User: The target is an endonuclease/exonuclease/phosphatase family protein from Bacillaceae, and the sequence may be a single domain of it.
Target sequence: MLKILTWNINKGGSLQRINSIGQQINKHSADIVLLSEYWCGDKGVELQKQLSEYGYDYIVTSNGQPKQNHLLFASRYPFDVIPSSYQREKNKERWLEIKLIQQDLHILGIHIPTSQDNKTFG
The binder is a nanobody.
Starting design: QVQLVESGGGLVQAGGSLRLSCAASGSIDSINYMGWYRQAPGKQRDFLAVISNEDRPHYADSVKGRFTISRDNAKNTAYLQMNSLKVEDTAVYYCAAVPMSYPQEKYWGQGTQVTVSS

Predicted complex (target, then binder):
């Protein structure tokens, strides 16, 4: 049985919060983790390092600019990244699809904008 | 551009062992993971094993305990040690690699034939 954890980490926050997020992910023992509102940077890199230490060897983030809300998959199992069928280059950081190689299972991560986020989306 | 060259295939008796090698070359900055697949005639290409850049392996259930994957990052080479070979292991064995910079791109070798006789 495949266990998936999803969590909106609201840009991560302090290093203490990053450590807490990492510890909570490890405690849940999910096979696949999908994070939303992931931000690149030193604290994001630290979270990726902790996930790797906990056995999540396969990590990918959505494409986009550094100071945007990205999606991140972290998996204990190998996957391929599937090119997005969503054609808009704008908001590509809100769409991320993987295919688990061993399970032959597709998982699509989407971060749907709020009304405030949508002021420039539409 | 990444090129993969497999070697070490051949004919072996059932119960025997072979070691396959896959050397990666070309414009590689770092490789996320390397893996081994096989394809028997008329069948789909099947996953066998993969090893991450942290040297953690994952195996298909069909080969767990008999096959061991390893890598030498200094040589950009992956190895597949195959023990207790069965006639059903007869196939063309393919190496694959996924670069860190382009995880959407998977590169394949030409394949090496492994034939297990009874």
């Amino acid at each position: 049985m495949l266990k998936i954890l999803t969590w909106n980490i609201n840009k991560g926050g302090s290093l203490q919060r990053i450590n807490s997020i990492g510890q909570q992910i490890n405690k849940h023992s999910a096979d696949i983790v999908l994070l939303s509102e992931y931000w690149c940077g030193d604290k994001g890199v630290e979270l990726q390092k902790q996930l790797s230490e906990y056995g999540y060897d396969y990590i990918v983030t959505s494409n986009g600019q550094p100071k945007q809300n990205h999606l991140l998959f972290a998996s204990r199992y190998p996957f391929d990244v599937i090119p997005s069928s969503y054609q808009r280059e704008k908001n590509k950081e809100r769409w991320l699809e993987i295919k688990l190689i061993q399970q032959d299972l597709h998982i699509l991560g989407i971060h749907i904008p709020t009304s405030q986020d949508n002021k420039t989306f539409g | 551009q990444v090129q993969l060259v497999e070697s070490g295939g051949g004919l072996v008796q059932a119960g025997g062992s072979l070691r396959l090698s896959c050397a990666a070359s070309g414009s590689i900055d770092s490789i996320n993971y390397m893996g081994w697949y096989r394809q028997a005639p008329g069948k789909q290409r099947d996953f066998l094993a993969v090893i991450s850049n942290e040297d953690r392996p994952h195996y298909a259930d069909s080969v767990k305990g008999r096959f061991t994957i390893s890598r030498d990052n200094a040589k950009n080479t992956a190895y597949l040690q195959m023990n207790s070979l069965k006639v059903e292991d007869t196939a063309v064995y393919y190496c694959a690699a996924v670069p860190m910079s382009y995880p959407q791109e998977k590169y394949w070798g030409q394949g090496t034939q492994v034939t297990v006789s009874s």
The structures here are predicted, and the verdicts on binding are computed from them; nothing was measured. First, E54L: stronger binder, weaker binder, or no change?

Model: No change, by the prediction, so the template stays as it is. Numbering simply counts along each chain. E54 sits in CDR2, where it only grazes the target's S52 and D57. L54 rests against that S52 instead. Trading a charged side chain for a greasy one at the edge of the contact seems to matter little in this pose.

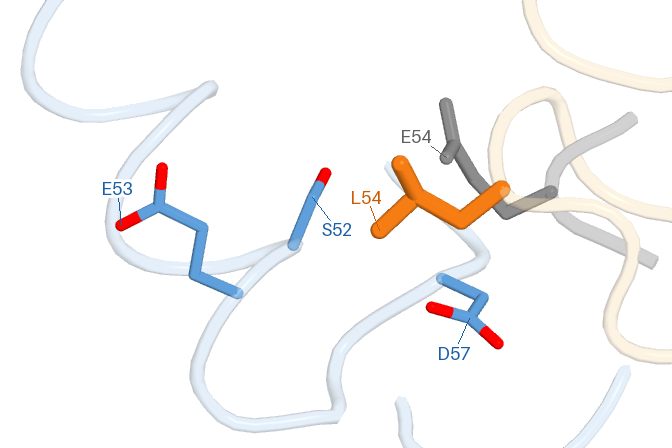
Close-up of E54L, with the old side chain in gray, the new one in orange, and the target's S52, E53 and D57 in blue. Here and below, any dashes link polar atoms that lie close in one sampled model; a bond that most other predictions lack is treated as absent in the text.

User: If H58N and Q104G were made together, would you call the result a stronger or weaker binder?

Model: Stronger, as predicted, and both mutations join the template. In CDR2, H58 hydrogen-bonds to the target's Y58 and the backbone of its R76, and lies against Y58 and P78. N58 keeps the P78 contact and hydrogen-bonds to the target's Q102 instead. In CDR3, Q104 leans on V81, while G104 hardly meets it. The binder's Y102 also gains contact with the target's N63. The smaller, still polar N58 may suit this spot, but the pair doesn't show which mutation helps.

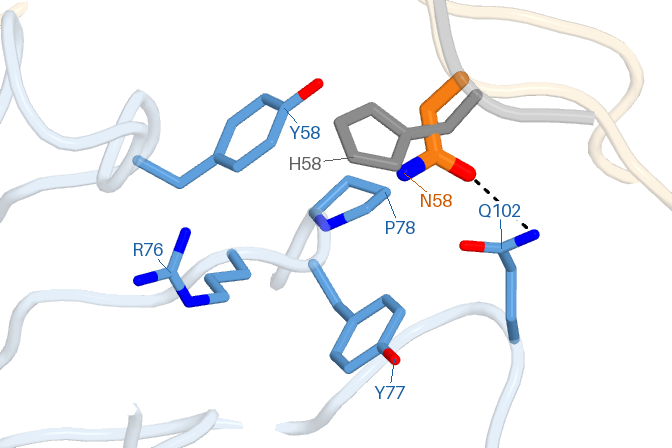
Close-up of H58N, with the target's Y58, P78 and Q102 among the residues drawn.

User: Help me understand the effect of Y59N on how well the binder recognises the target.

Model: Recognition is expected to stay essentially the same, and the template is kept. Y59, in CDR2, reaches the target's Q102 through its backbone, and N59 makes the same hydrogen bond. Since the side chain isn't what makes this contact, changing it probably costs little.

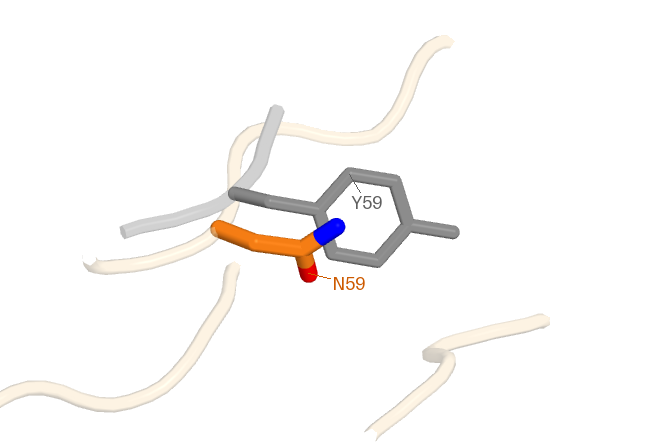
Close-up of Y59N, with no target residue near enough to be drawn.

User: Next is S52K. Which bin: stronger, weaker, or no change?

Model: Weaker, and by a wide margin in the prediction, so this mutant is dropped. The binder's S52, in CDR2, hydrogen-bonds to the target's D57 and sits close against it. With K52 the model settles on no reliable arrangement, so there are no new contacts to read. Lysine's positive charge ought to like D57, so charge doesn't explain the loss. Its length, in a place that holds a small serine, is the likelier problem.

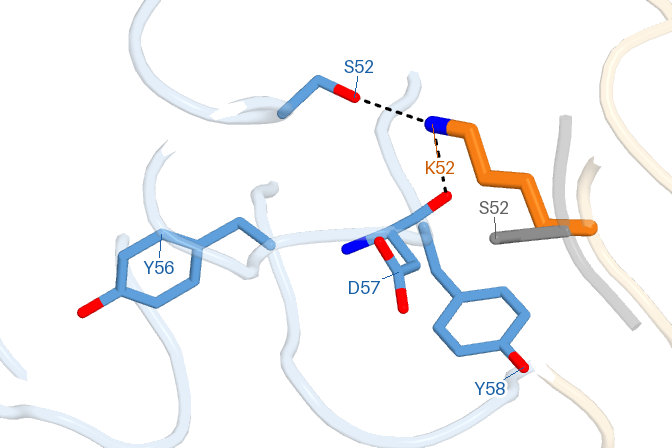
Close-up of S52K, with the target's D57 and Y58 among the residues drawn.

User: And if S52R came with Y102F, stronger or weaker?

Model: Weaker, according to the prediction, and neither mutation is kept. S52 has the D57 contacts just described. Y102, in CDR3, lies against the target's N63, V81 and L96. The mutant's pose can't be trusted, so its contacts say nothing. Arginine is long, like lysine, which may be the trouble again, but losing the tyrosine's hydroxyl could contribute, and the two can't be separated.

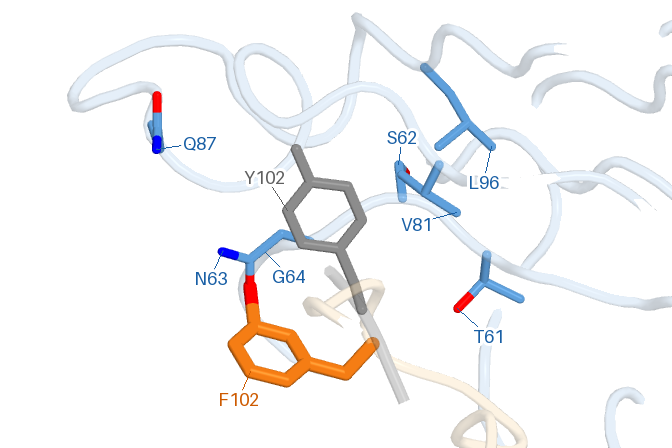
Close-up of Y102F, with the target's N63, V81 and L96 among the residues drawn.

User: What does Y33F do to recognition of the target?

Model: It looks essentially unchanged in the prediction, and the template stands. Y33, in CDR1, touches the target's Y58 and hydrogen-bonds to the backbone of F79. F33 can't make that bond, having no hydroxyl, but it spreads over Y58, P78 and I101. Meanwhile the binder's V50 loses its touch on Y58. The extra greasy contact may roughly pay for the lost hydrogen bond.

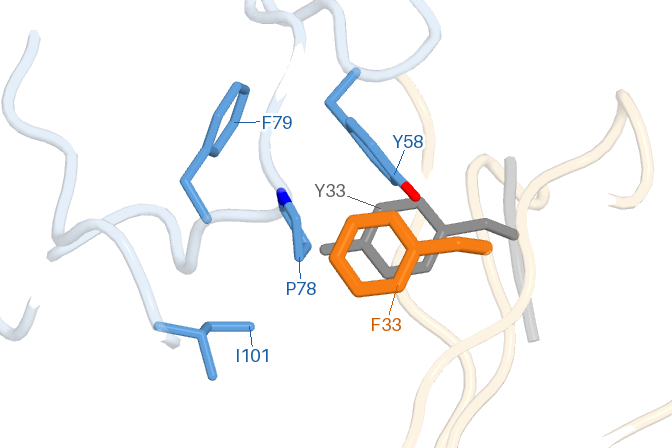
Close-up of Y33F, with the target's Y58, P78, F79 and I101.

User: Take N32H and N58P together. Stronger, weaker, or no change?

Model: Weaker, predicted to be far weaker, so both are left out. N32, in CDR1, only brushes the target's D57 and I59. N58 does more, touching P78 and hydrogen-bonding to Q102. No dependable pose comes back for the mutant. Proline's side chain can't hydrogen-bond, so the link to Q102 would go, which may be part of the damage. The share due to H32 is unknown.

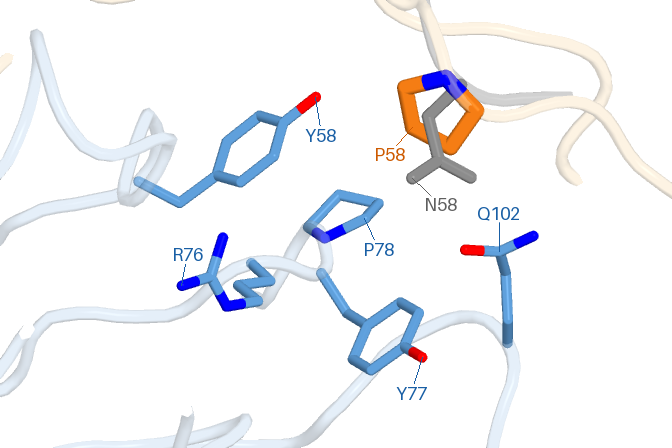
Close-up of N58P laid onto the earlier design's pose, with the target's P78 and Q102 among the residues drawn.

User: If K106Q were made, would the binder be stronger or weaker?

Model: Stronger, in the prediction, and Q106 enters the template. K106, in CDR3, forms a salt bridge with the target's D80. Q106 gives up that charge pairing but hydrogen-bonds to D80 and to the backbone of V81, and rests on V81 as well. The whole pose shifts: Y37 now meets D80, V98 meets V60, and the backbone of M100 bonds to Q48, while the binder's S52 loses its hydrogen bond to D57. An uncharged side chain that can bond to both neighbours may fit better here than a charged one.

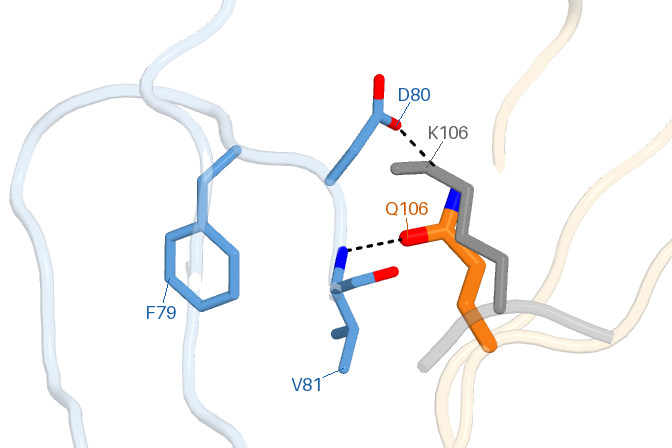
Close-up of K106Q, the old binder laid onto the new pose, with the target's F79, D80 and V81.

User: How does V98W affect recognition?

Model: Recognition suffers badly, by the prediction, and the template keeps its valine. V98, in CDR3, sits against the target's V60. The model finds no trustworthy placement for the mutant. Tryptophan is much bulkier than valine, so the likeliest reason is simply a lack of room.

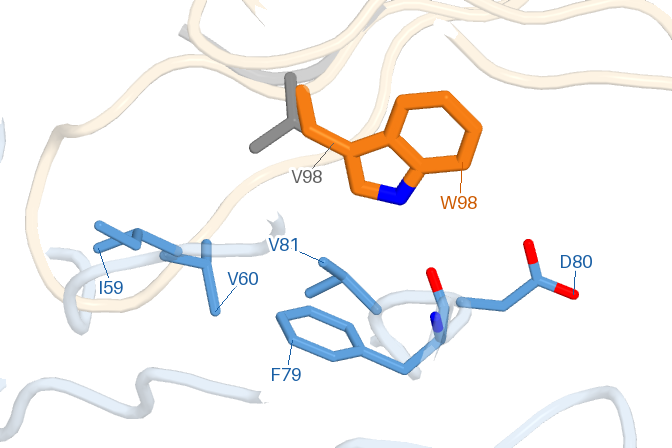
Close-up of V98W laid onto the earlier design's pose, with the target's V60, F79 and V81 among the residues drawn.

User: Which bin for R56Y?

Model: Weaker, and again the predicted drop is large, so R56 stays. This CDR2 arginine forms a salt bridge with the target's D57 and hydrogen-bonds to the backbone of the target's S52. The mutant gives no pose worth reading. Tyrosine carries no positive charge to pair with D57, which probably accounts for much of the loss.

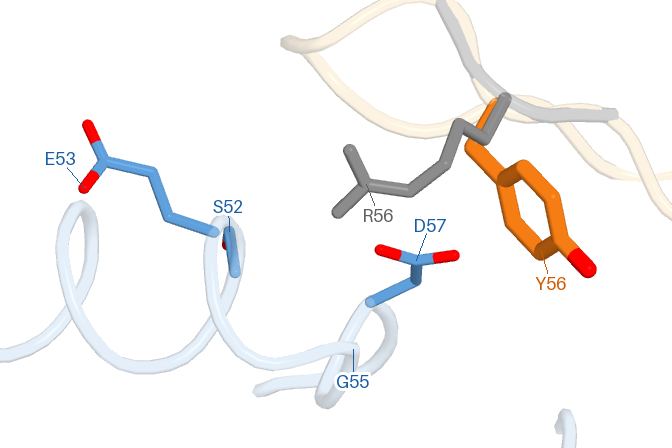
Close-up of R56Y laid onto the earlier design's pose, with the target's S52, E53 and D57 among the residues drawn.

User: Now E54L again, on the current template. Stronger or weaker?

Model: Stronger this time, as predicted, and L54 is carried forward. In the shifted pose E54 just grazes the target's S52, while L54 lies against both S52 and E53. Removing a negative charge from beside the acidic E53 may help. The same mutation made no difference in the earlier pose, so its value depends on how the binder sits.

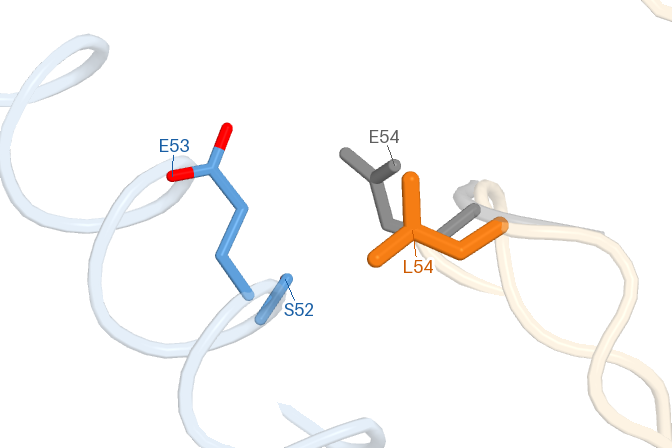
Close-up of E54L in the newer pose, with the target's S52 and E53.

User: What would L54R and E105L together do to recognition?

Model: It is predicted to suffer, and neither is adopted. R54 still touches the target's S52 and E53. In CDR3, E105 hydrogen-bonds to N63, and L105 keeps only the contact, because leucine can't form that bond. N53 gains a hydrogen bond to the target's S52, but R56 loses its packing against D57. The missing bond to N63 is a plausible cause, though R54 can't be cleared.

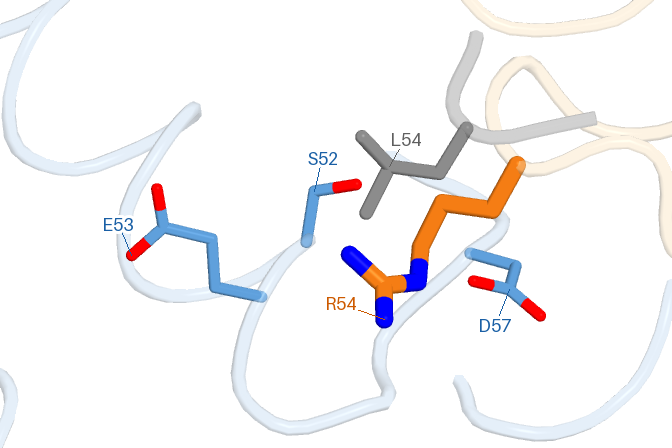
Close-up of L54R, with the target's S52, E53 and D57.

User: N53Y with S101T: stronger, weaker, or no change?

Model: Stronger, on the prediction, and both enter the template. N53, in CDR2, hardly meets the target's S52, whereas Y53 lies across K49. In CDR3, S101 and T101 alike only skim V45. Elsewhere, Y33 picks up F79, and Y102 picks up C40 and P66. Tyrosine's larger aromatic surface is a reasonable explanation, but the two mutations weren't separated.

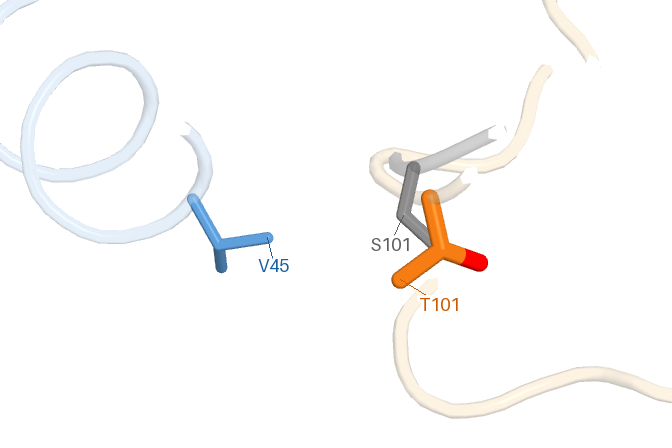
Close-up of S101T, with the target's V45.

User: If D55S were made, stronger or weaker?

Model: Neither; it is predicted to be comparable, and the template is unchanged. D55 is in CDR2 but has no steady contact with the target, and nor does S55. With nothing to lose or gain there, a flat result makes sense.

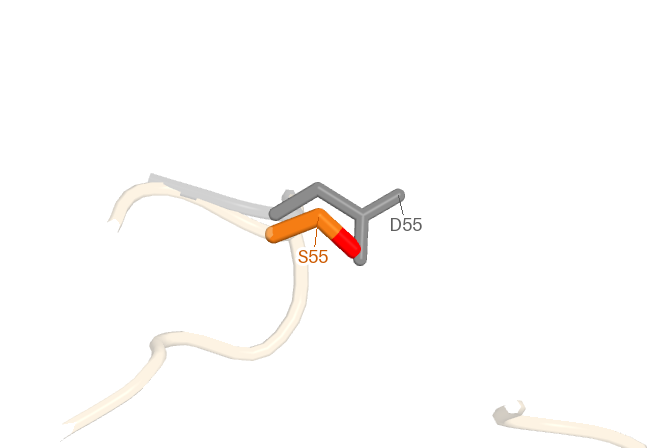
Close-up of D55S, with no target residue near enough to be drawn.

User: And the effect of G104L on recognition?

Model: The prediction has it suffering, so G104 remains. This CDR3 glycine only skims the target's V60, T61, S62 and N63. L104 gains a good deal, with contacts to I59, V60 and T61 and backbone hydrogen bonds to T61. But N32 loses I59, and Y33 loses both its contact with F79 and its hydrogen bond to that residue's backbone. The bulkier side chain seems to cost CDR1 more than it earns.

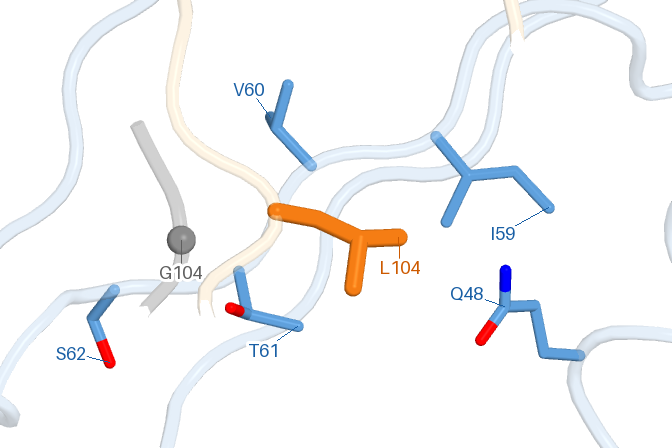
Close-up of G104L, with the target's I59, V60 and T61 among the residues drawn.

User: Sort V98I plus P103T.

Model: Weaker, by the prediction, and both are rejected. I98 touches F79 and V81 as well as V60, and T103 gains a backbone hydrogen bond to N63, where P103 only brushed it. Against that, Y102 loses its hydrogen bond to the backbone of G64. That loss may matter, but the contacts don't fully explain the result, or say which mutation is to blame.

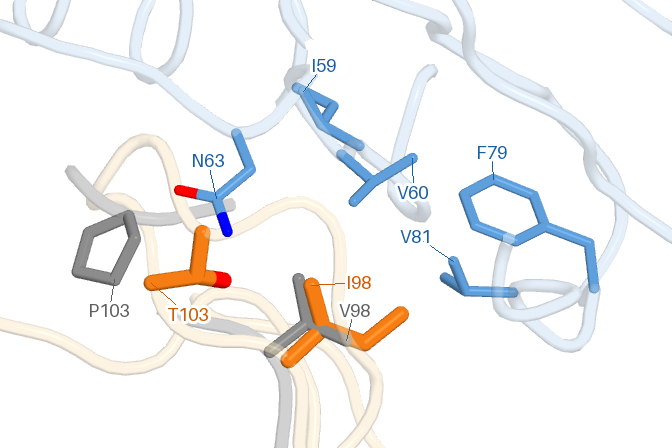
Close-up of V98I and P103T, with the target's V60, N63, F79 and V81 among the residues drawn.

User: Last, N58H, which restores the starting residue. Stronger or weaker?

Model: Weaker, as predicted, so N58 stays. H58 regains its hydrogen bond to the target's Y58 and touches Y58 and P78, but the bond to Q102 goes. Y102 also loses its contacts with G64 and Q65, including the hydrogen bond to G64's backbone. The larger histidine may disturb CDR3's fit.

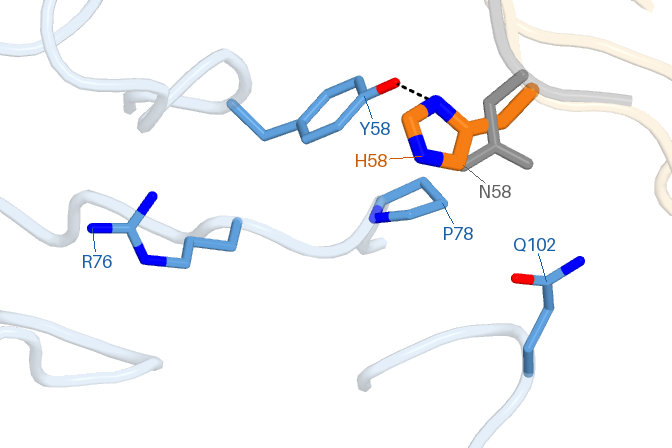
Close-up of N58H, with the target's Y58, P78 and Q102 among the residues drawn.

User: So which design comes out on top?

Model: The template with H58N, Q104G, K106Q, E54L, N53Y and S101T, predicted to be far better than the start.
Final design: QVQLVESGGGLVQAGGSLRLSCAASGSIDSINYMGWYRQAPGKQRDFLAVISYLDRPNYADSVKGRFTISRDNAKNTAYLQMNSLKVEDTAVYYCAAVPMTYPGEQYWGQGTQVTVSS

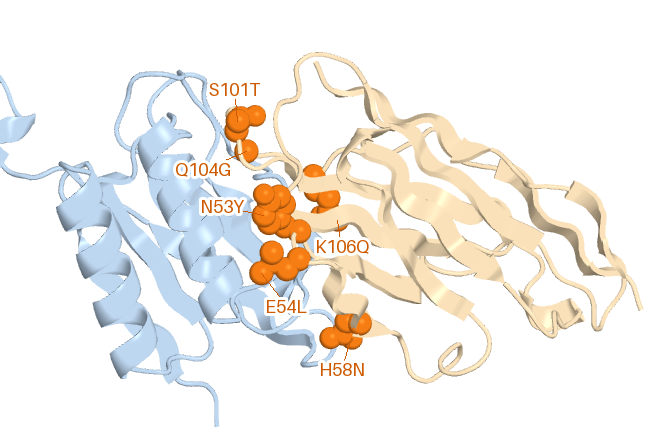
The whole final complex, target in pale blue and binder in pale orange, with the side chains that differ from the start as orange spheres.

User: What does this target want from a binder?

Model: The predictions favor a positive charge facing the target's D57, which R56 supplies, beside a small S52; lysine there did badly, and arginine did too, though alongside Y102F. At 58 they favor asparagine, which reaches Q102, over histidine; proline failed in company with N32H. At 106, neutral glutamine beats lysine beside D80 and V81.

CDR3 also needs restraint. Valine suits 98, where tryptophan fails and isoleucine, paired with P103T, did no better. Glycine suits 104, where leucine adds contacts yet weakens the predicted binding. Y102 is worth keeping for its contacts around G64, and E105 for its bond to N63, though neither was tested alone.

At the rim, leucine at 54 helps only in the later pose, and tyrosine at 53 looks useful over K49, though it arrived with S101T. Positions 33, 55 and 59 each tolerated the one change tried alone. Above all, avoid bulk where the fit is close, and don't judge a mutation by the contacts it adds without checking what it costs elsewhere.